Researcher: The surface this antibody Fv covers is a mostly helical patch, edged by loops, on cytochrome C from Sulfurovum sp.

The target sequence is MKNVTKLALTALFGFAMLTTTVDAGSINKGQKIYAEKIKGQCADKTGGDFAVAFKQKEWEDAFKTGNFEVKVKEVCPKIETYKEKWTPHLFEFAYEYAGDTGNEPAC

The starting heavy and light chains are VH: QVQLQQSGPELVKPGASVKISCKASGYDITFYPMSWVKQRPGEGPEWIGRIFRIDGDTSSTGKFKDKATLTADKSSNTAYIHLSSLTSEDSAVYFCARIGQSPSKGYWGQGTTLTVSS VL: DIQMTQSPASLSASVGEAVTITCRLSENSDDNLAWYQQKQGKSPQLLVYRASNLAEGVPSRFSGSGSGTQFSLKINSLQPEDFGTYYCQHIGSDTSTFGGGTKLEIK

Predicted starting complex, target first:
Amino acid sequence: MKNVTKLALTALFGFAMLTTTVDAGSINKGQKIYAEKIKGQCADKTGGDFAVAFKQKEWEDAFKTGNFEVKVKEVCPKIETYKEKWTPHLFEFAYEYAGDTGNEPAC
Amino acid sequence: QVQLQQSGPELVKPGASVKISCKASGYDITFYPMSWVKQRPGEGPEWIGRIFRIDGDTSSTGKFKDKATLTADKSSNTAYIHLSSLTSEDSAVYFCARIGQSPSKGYWGQGTTLTVSS
Amino acid sequence: DIQMTQSPASLSASVGEAVTITCRLSENSDDNLAWYQQKQGKSPQLLVYRASNLAEGVPSRFSGSGSGTQFSLKINSLQPEDFGTYYCQHIGSDTSTFGGGTKLEIK
């Protein structure tokens, strides 16, 4: 089944059925982790402003190669605490709202 | 505690196919890329490919694009490599591996021995 | 695909000596190079990631260095448990490549 975010094509709502690579809960969890654990270490930059710092491919390449935290620290150089278990969720959030997507986080 | 547990050894005939499994525990396999590595006796490891984000987004070297198919199943938390048209050159130990995200601690399966013999 | 030349192919040294193993890449990299130790019959064990960072639990006698196209693993004060085979790996966003290996035997 498709993630809402993969809907760009949209089969939009034919119910759905392709497998999707992204758990929608993972994107939402990433947004929450950013707000609770990262934002205060990132000069209170909003999650949207954090995510638009890089394009989807830039976030993806960092994640595929084990360098996602390095990429996060380019946006948020004052981070003192970072846990690896946050990475997959922060990645899905950043990827969904990356600078070349035009998407904005909803409340 | 992250662990990768692979299926047992396989003895198969040339021309057959085989599917090797890698069951993850301690994390959700849909959240991290999974790589596969081949190692023939007496040789170094050889990177086969990687499955990313479970939707079939895979990358592999040209050597393996027609030999190996990488898949994963969220409900069983298991990754698979399917090897087709087997020859004696495919006899090797096959490993699954997850690259640690920073700070890195790599996680490797125990390996699965494949023997292709007539 | 990046091609990698690891040298020497084999090496014999005594307990207490220092050894250096090198890995050269066919083109500049993002320095995402790892080093592994492999005992016979076992899976590889990570020693160094991103060229110079020691993996968790690795003794401080191991160190990695280098950038661009040339990288080294140094083992100071060899111990009996250090014998085995060592491999470098470049981790790229499209593909990844291992070096040919260095077999380290203790005299």
């Amino acid at each position: 089944m498709k993630n809402v975010t993969k809907l760009a094509l949209t089969a939009l709502f034919g119910f759905a059925m392709l497998t999707t690579t992204v758990d929608a809960g993972s994107i939402n969890k990433g947004q929450k982790i950013y707000a609770e654990k990262i934002k205060g270490q990132c000069a209170d930059k909003t999650g949207g402003d954090f995510a638009v710092a890089f394009k989807q491919k830039e976030w993806e390449d960092a994640f595929k190669t084990g360098n996602f935290e390095v990429k996060v620290k380019e946006v948020c150089p004052k981070i003192e605490t970072y846990k690896e278990k946050w990475t997959p969720h922060l990645f899905e959030f950043a990827y969904e709202y990356a600078g070349d997507t035009g998407n904005e986080p909803a409340c | 505690q992250v662990q990768l547990q692979q299926s047992g050894p396989e003895l198969v005939k040339p021309g057959a196919s085989v599917k090797i499994s890698c069951k993850a525990s301690g994390y959700d396999i849909t959240f991290y890329p999974m790589s596969w590595v081949k190692q023939r006796p007496g040789e170094g490891p050889e990177w086969i490919g990687r499955i990313f984000r479970i939707d079939g987004d895979t990358s592999s070297t040209g050597k393996f694009k027609d030999k190996a198919t990488l898949t994963a199943d969220k409900s069983s938390n298991t990754a698979y490599i399917h090897l087709s048209s087997l020859t004696s050159e495919d006899s090797a130990v096959y490993f699954c591996a997850r690259i640690g995200q920073s700070p890195s601690k790599g996680y490797w399966g125990q390996g699965t021995t494949l023997t292709v013999s007539s | 695909d990046i091609q990698m030349t690891q040298s020497p192919a084999s090496l014999s040294a005594s307990v207490g000596e220092a050894v250096t193993i090198t890995c050269r890449l066919s083109e500049n990299s993002d320095d995402n190079l790892a080093w592994y130790q492999q005992k016979q019959g076992k899976s590889p064990q990570l020693l160094v990631y991103r060229a110079s960072n020691l993996a968790e639990g690795v003794p401080s006698r191991f160190s990695g260095s280098g950038s661009g196209t040339q990288f080294s693993l140094k083992i100071n004060s060899l111990q009996p448990e250090d014998f085995g085979t060592y491999y470098c790996q470049h981790i790229g966003s499209d593909t990844s490549t291992f070096g040919g290996g260095t077999k380290l035997e203790i005299k």

Modeller: Every structure and change in binding here is predicted, not measured. Numbering is sequential along each chain. Binder residues are marked heavy or light, and all others are the target's.

Researcher: The first trial changes heavy F to L at position 52 and R to V at 53, plus light N to E at 32 and I to Y at 91. A gain or a loss for binding?

Modeller: A large predicted loss. In the starting design, heavy F52 rests against target F63, K64 and F91, heavy R53 forms a salt bridge with E92, and both light residues contact T65. The smaller heavy side chains may give up aromatic contact and charge pairing, but the variant has no reliable placement to confirm that.

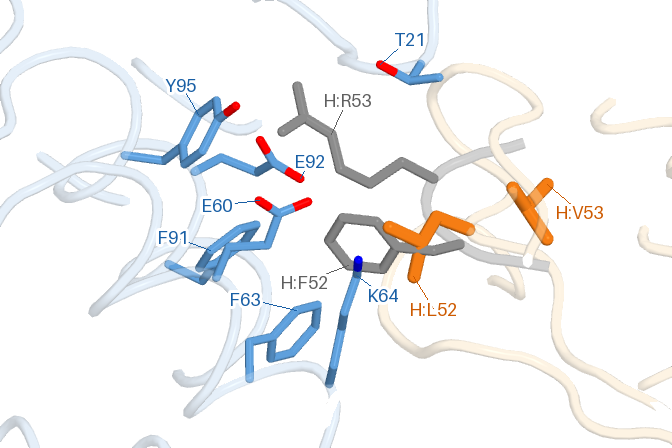
Heavy F to L at 52 and R to V at 53, overlaid on the earlier pose near target F63, F91 and E92, with old side chains gray, new ones orange and target residues blue. In every panel, a dashed line is a polar contact in that particular model; the text counts only contacts that most of the models share.

Researcher: Do heavy S to K at position 102 and P to V at 103 weaken or strengthen the association?

Modeller: They weaken it sharply in the prediction. Heavy S102 lies against target E69, which might seem to suit lysine, yet no dependable pose emerges. Removing proline could loosen this CDR-H3 loop.

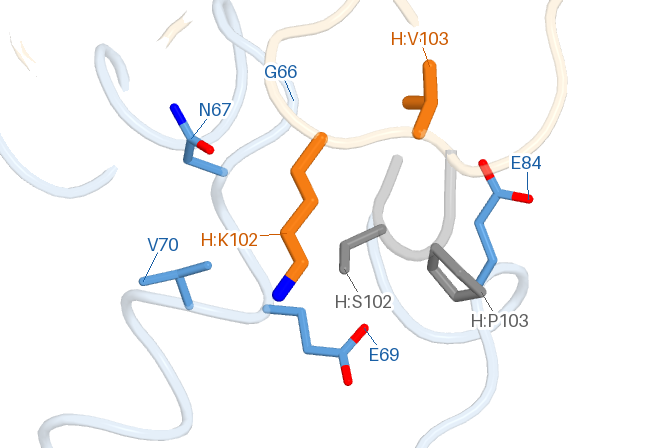
Heavy S to K at 102 and P to V at 103, overlaid near target E69 and E84.

Researcher: With heavy Y to D at position 32, R to K at 53, S to A at 102 and Y to R at 107, is binding tighter than in the best design so far?

Modeller: No, it is predicted to be far weaker. Heavy Y32 touches target P88 and hydrogen-bonds to the backbone of E84. Aspartate would remove the ring and put negative charge near that glutamate, though the variant's position is too uncertain to tell.

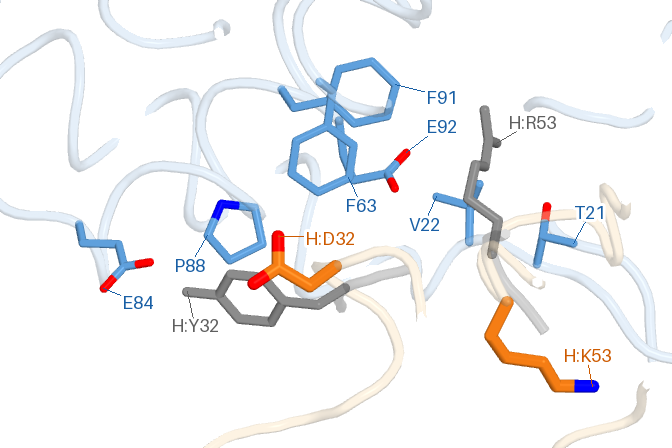
Heavy R to K at 53 and Y to D at 32, overlaid near target E84, P88 and E92.

Researcher: Consider heavy F to T at position 31, P to Q at 33 and R to Y at 53, with light S to R at 93. Worth it?

Modeller: Probably not; predicted binding falls steeply. Heavy F31 covers target P88 and H89, heavy P33 meets F63, and light S93 meets D61. Those contacts and the E92 salt bridge are all at stake, and no trustworthy arrangement replaces them.

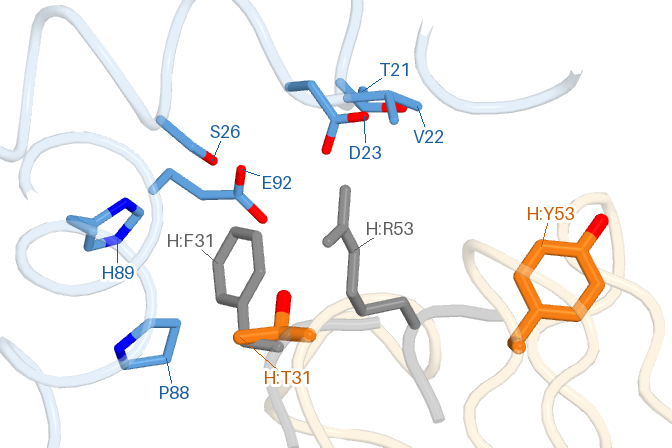
Heavy F to T at 31 and R to Y at 53, near target P88, H89 and E92.

Researcher: True or false: heavy G to T at position 56 with G to D at 106 binds less tightly than the best design so far.

Modeller: False; it is predicted to bind more tightly, and both changes carry forward. Neither position keeps a contact with the target, before or after. Heavy G100 gains a backbone hydrogen bond to target G66, while heavy Q101 loses contacts with F63 and E84. Replacing flexible glycines may reshape the loops, but the contacts don't explain the gain.

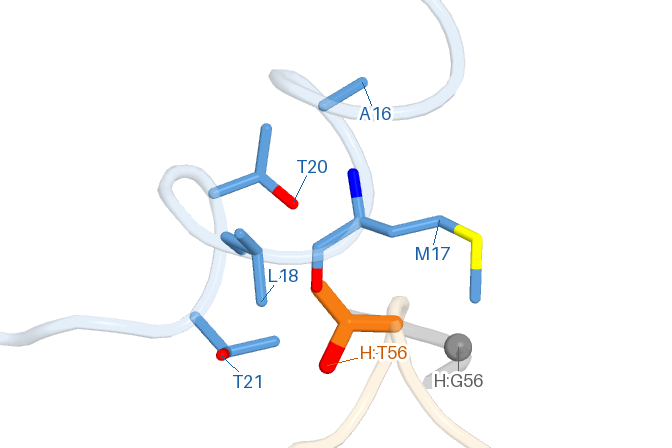
Heavy G to T at 56, with target M17, L18, T20 and T21.

Researcher: Would heavy T to G at position 56, I to M at 99 and G to Y at 100, with light D to Y at 31, be a gain or a loss?

Modeller: A predicted gain, making this the best design so far, with heavy D106 retained and heavy 56 back to glycine. Heavy Y100 trades the backbone bond for glancing contact with target K64, T65 and G66; the other changed residues make no lasting contact.

Elsewhere, heavy Q101 regains F63, heavy R50 settles against K64, and light N32 hydrogen-bonds to N67. Heavy F31 leaves P88, and heavy F52 leaves E60 and K64. The benefit may be indirect, and no single change can claim it.

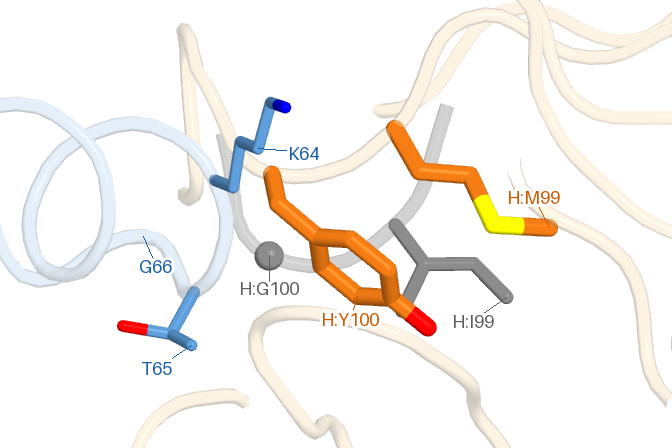
Heavy G to Y at 100 and I to M at 99, near target K64, T65 and G66.

Researcher: Do heavy I to Y at position 54 and D to A at 55 weaken or strengthen the association?

Modeller: Neither; predicted binding is about equal, so the best design so far stays. A faint contact with target T21 passes from heavy 55 to heavy 54. This edge of CDR-H2 seems to contribute little directly.

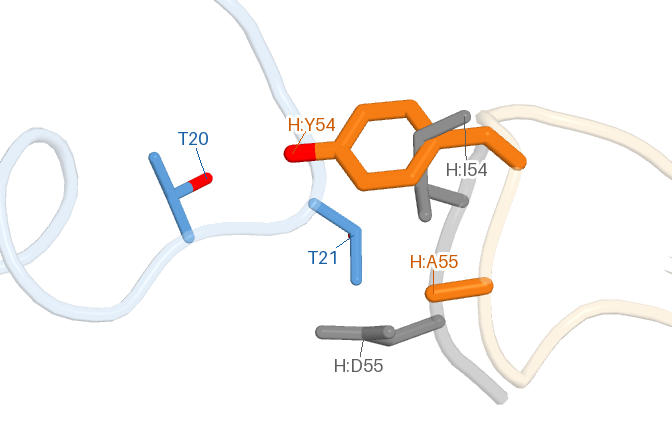
Heavy I to Y at 54 and D to A at 55, near target T20 and T21.

Researcher: Is binding tighter with heavy F to L at position 31, Y to F at 100, S to R at 102 and S to N at 104?

Modeller: No, much weaker by prediction. Heavy L31 reaches target P88 as well as H89, heavy F100 meets F63, and heavy R102 forms a salt bridge with E69. However, the hydrogen bonds from heavy S104 to E84 vanish, as does heavy Q101's hold on F63. The lost interactions may matter more than the new ones.

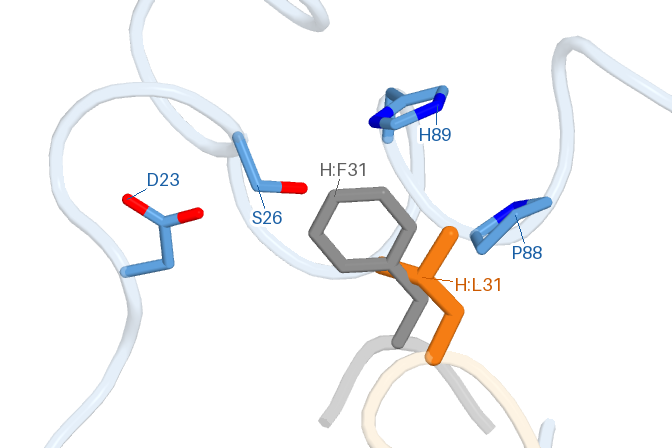
Heavy F to L at 31, near target P88 and H89.

Researcher: How about heavy R to H at position 53 and D to N at 55? Worth it?

Modeller: Probably not; a large drop in binding is expected. Heavy R53 lies against target V22 and pairs with E92, whereas the shorter, mostly neutral histidine does neither, and the binder moves. Heavy D55 only grazes T21, so arginine is the likelier loss, though it isn't isolated.

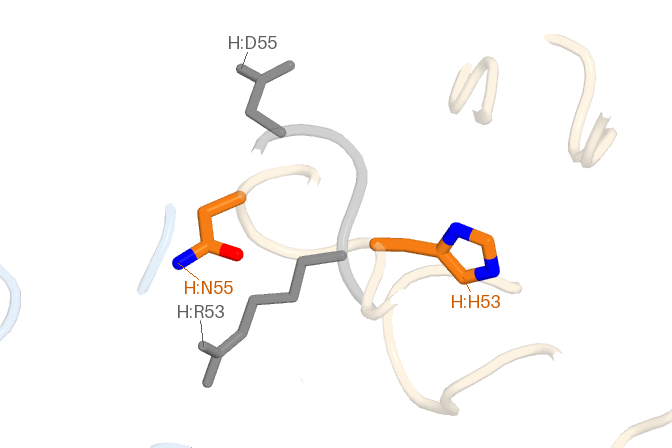
Heavy R to H at 53 and D to N at 55, with the old binder overlaid on the new pose and no target residue near enough to draw.

Researcher: True or false: heavy F to Y at position 31, Y to V at 32 and I to T at 54, with light N to L at 32, bind less tightly.

Modeller: True, far less tightly in the model, with no credible pose. Valine lacks the ring that heavy Y32 sets against target P88, and leucine's side chain cannot reproduce light N32's hydrogen bond to N67. Either could contribute.

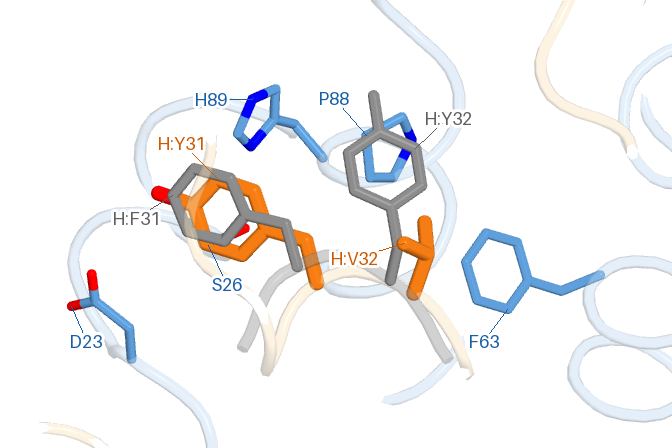
Heavy F to Y at 31 and Y to V at 32, overlaid near target P88 and H89.

Researcher: Are heavy F to S at position 31, I to V at 54 and M to V at 99, with light N to G at 32, a gain or a loss?

Modeller: A large computed loss. Heavy S31 touches target P88 instead of H89, and light G32 drops the bond to N67. The binder shifts, and light S93 loses its hydrogen bond to D61. These small side chains may leave both chains poorly anchored.

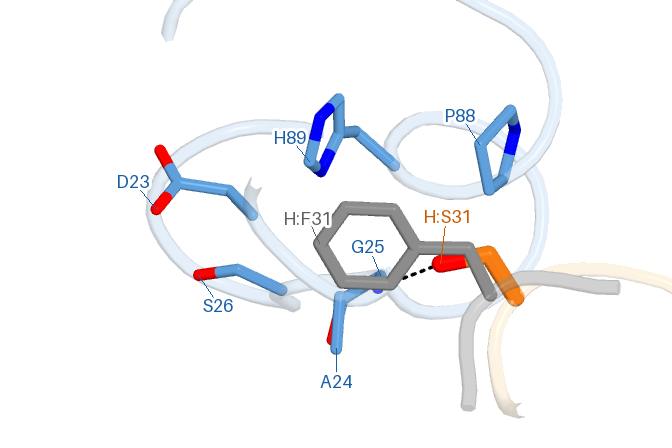
Heavy F to S at 31, near target S26, P88 and H89.

Researcher: Does heavy F to S at position 31 with Q to V at 101 weaken or strengthen the association?

Modeller: It is predicted to weaken it. Heavy V101 still touches target F63 but lacks the amide that bonds to its backbone. Heavy S31 gives up H89, the pose moves, and light S93 again loses its bond to D61.

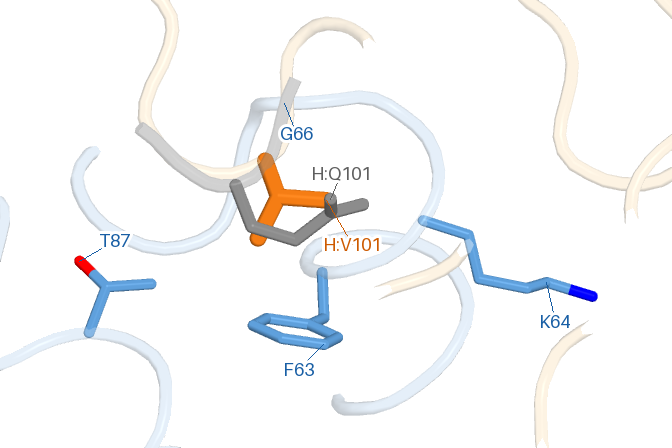
Heavy Q to V at 101, near target F63, G66 and T87.

Researcher: Take heavy F to S at position 31, M to L at 34 and Q to G at 101, with light N to P at 32. Tighter than the best design so far?

Modeller: No, less tight in the prediction. Heavy S31 and heavy G101 only skim the target, losing the H89 contact and F63 backbone bond. Light P32 rests on T65 and N67 without the hydrogen bond. Added contact around K64 apparently doesn't compensate.

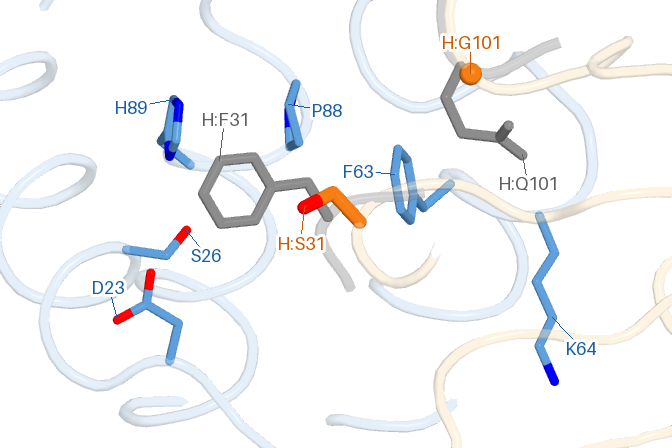
Heavy F to S at 31 and Q to G at 101, near target F63, P88 and H89.

Researcher: Are heavy F to N at position 31 and D to Y at 57 worth making?

Modeller: Probably not; computed binding falls a long way. Heavy D57 sits near the like-charged target E60 but also pairs with K64, so tyrosine removes an attraction along with a possible repulsion. Heavy N31 swaps H89 for P88, and the displaced binder loses a hydrogen bond from heavy S104 to E84.

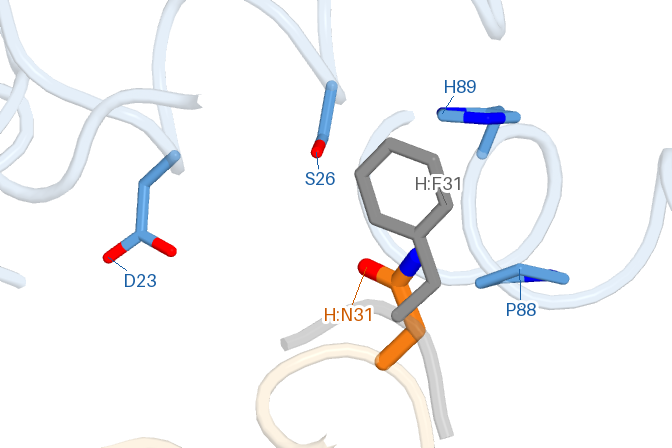
Heavy F to N at 31, near target P88 and H89.

Researcher: True or false: heavy Y to S at position 100 with light I to L at 91 binds less tightly.

Modeller: True, according to the prediction. Light L91 keeps the contact with target T65, while heavy S100 brushes only G66, no longer K64 or T65. Tyrosine's bulk may help, but leucine's different branching could also matter.

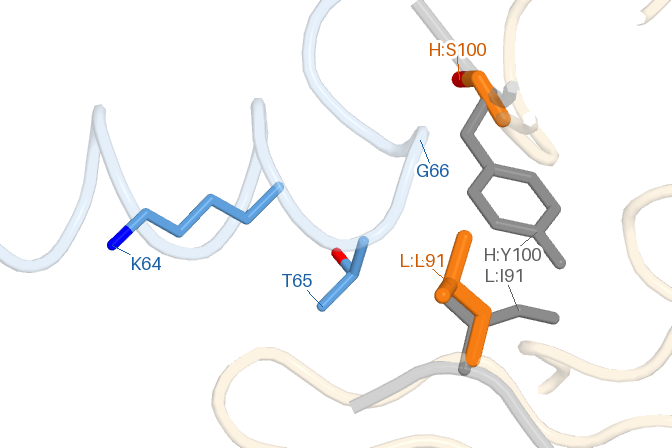
Light I to L at 91 and heavy Y to S at 100, near target K64, T65 and G66.

Researcher: Would heavy R to N at position 53 and P to Q at 103 be a gain or a loss?

Modeller: A large predicted loss, with the binder's placement unresolved. Neutral asparagine cannot form the salt bridge to target E92, and glutamine replaces a rigid proline resting against E84. Both are plausible causes.

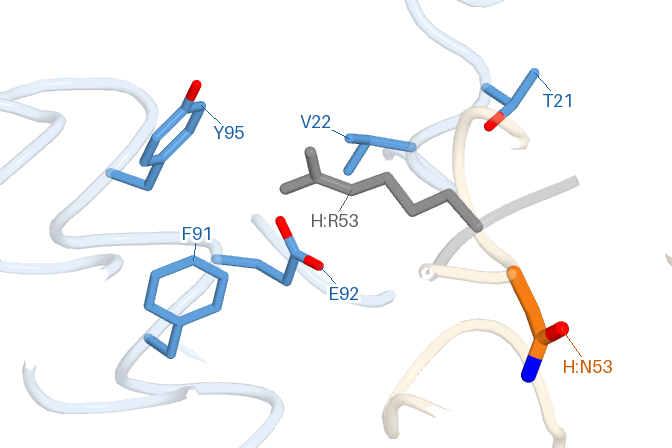
Heavy R to N at 53, overlaid near target V22, F91 and E92.

Researcher: Do heavy I to N at position 54, D to Y at 55, S to Q at 102 and S to A at 104 weaken or strengthen the association?

Modeller: They greatly weaken it in the model. Heavy Y55 gains target V22 and heavy Q102 gains E69, but heavy A104 no longer hydrogen-bonds to E84, and heavy Q101 loses close contact with F63. As with asparagine at heavy 104, losing serine's hydroxyl may be costly.

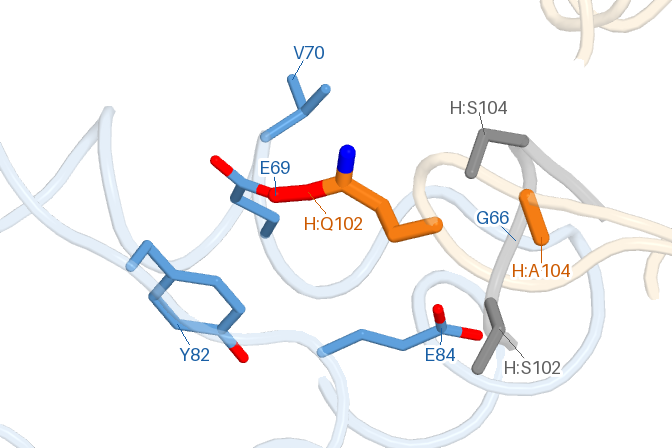
Heavy S to Q at 102 and S to A at 104, near target E69 and E84, with the old binder overlaid.

Researcher: Is binding tighter with heavy F to N at position 52, Y to R at 100 and S to G at 104, plus light Y to F at 49?

Modeller: No, it is predicted to be much weaker. Heavy N52 touches target K64 instead of the aromatic F63 and F91, heavy R100 just grazes G66, and heavy G104 and light F49 lose touch with E84. The binder shifts, and a salt bridge gained between heavy R98 and E84 does not appear to make up the difference.

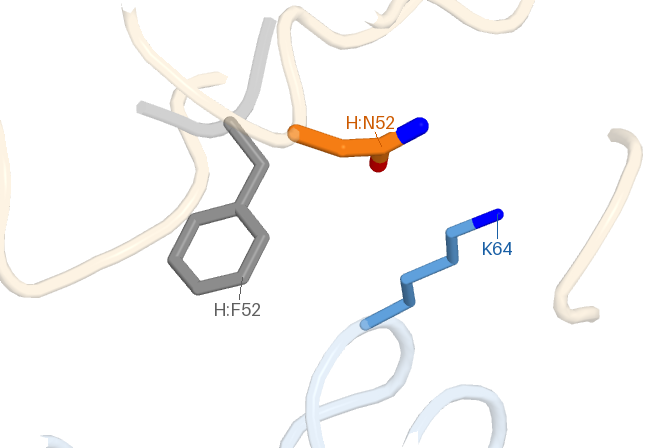
Heavy F to N at 52, near target K64, with the old binder overlaid.

Researcher: Which design is best overall, and what does this target want?

Modeller: The sixth trial's design, with a confidently modelled interface and far better predicted binding than the start. It carries heavy I to M at position 99, G to Y at 100 and G to D at 106, plus light D to Y at 31.

Its sequences are VH: QVQLQQSGPELVKPGASVKISCKASGYDITFYPMSWVKQRPGEGPEWIGRIFRIDGDTSSTGKFKDKATLTADKSSNTAYIHLSSLTSEDSAVYFCARMYQSPSKDYWGQGTTLTVSS VL: DIQMTQSPASLSASVGEAVTITCRLSENSDYNLAWYQQKQGKSPQLLVYRASNLAEGVPSRFSGSGSGTQFSLKINSLQPEDFGTYYCQHIGSDTSTFGGGTKLEIK

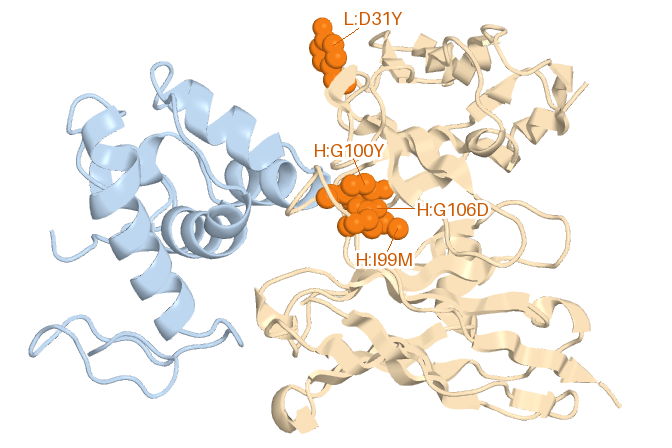
The final complex, with target pale blue, binder pale orange and side chains that differ from the start as orange spheres.

Modeller: Changes always come in groups, so individual preferences are inferences. The predictions favor aromatic rings at heavy 31, 32 and 52, against target H89, P88 and the F63 and F91 pair. They favor arginine at heavy 53 for E92 and aspartate at heavy 57 for K64.

In CDR-H3, they favor tyrosine at heavy 100, glutamine at 101 for the F63 backbone, and proline at 103 with serine at 104 for E84. On the light chain, they favor N32 bonding to target N67, S93 bonding to D61, and I91 against T65.

The predicted gains come from positions with little direct contact, leaving these anchoring side chains in place. The predictions argue against shrinking the aromatics, replacing heavy R53, or trading established hydrogen bonds for extra contact near target V22 or E69.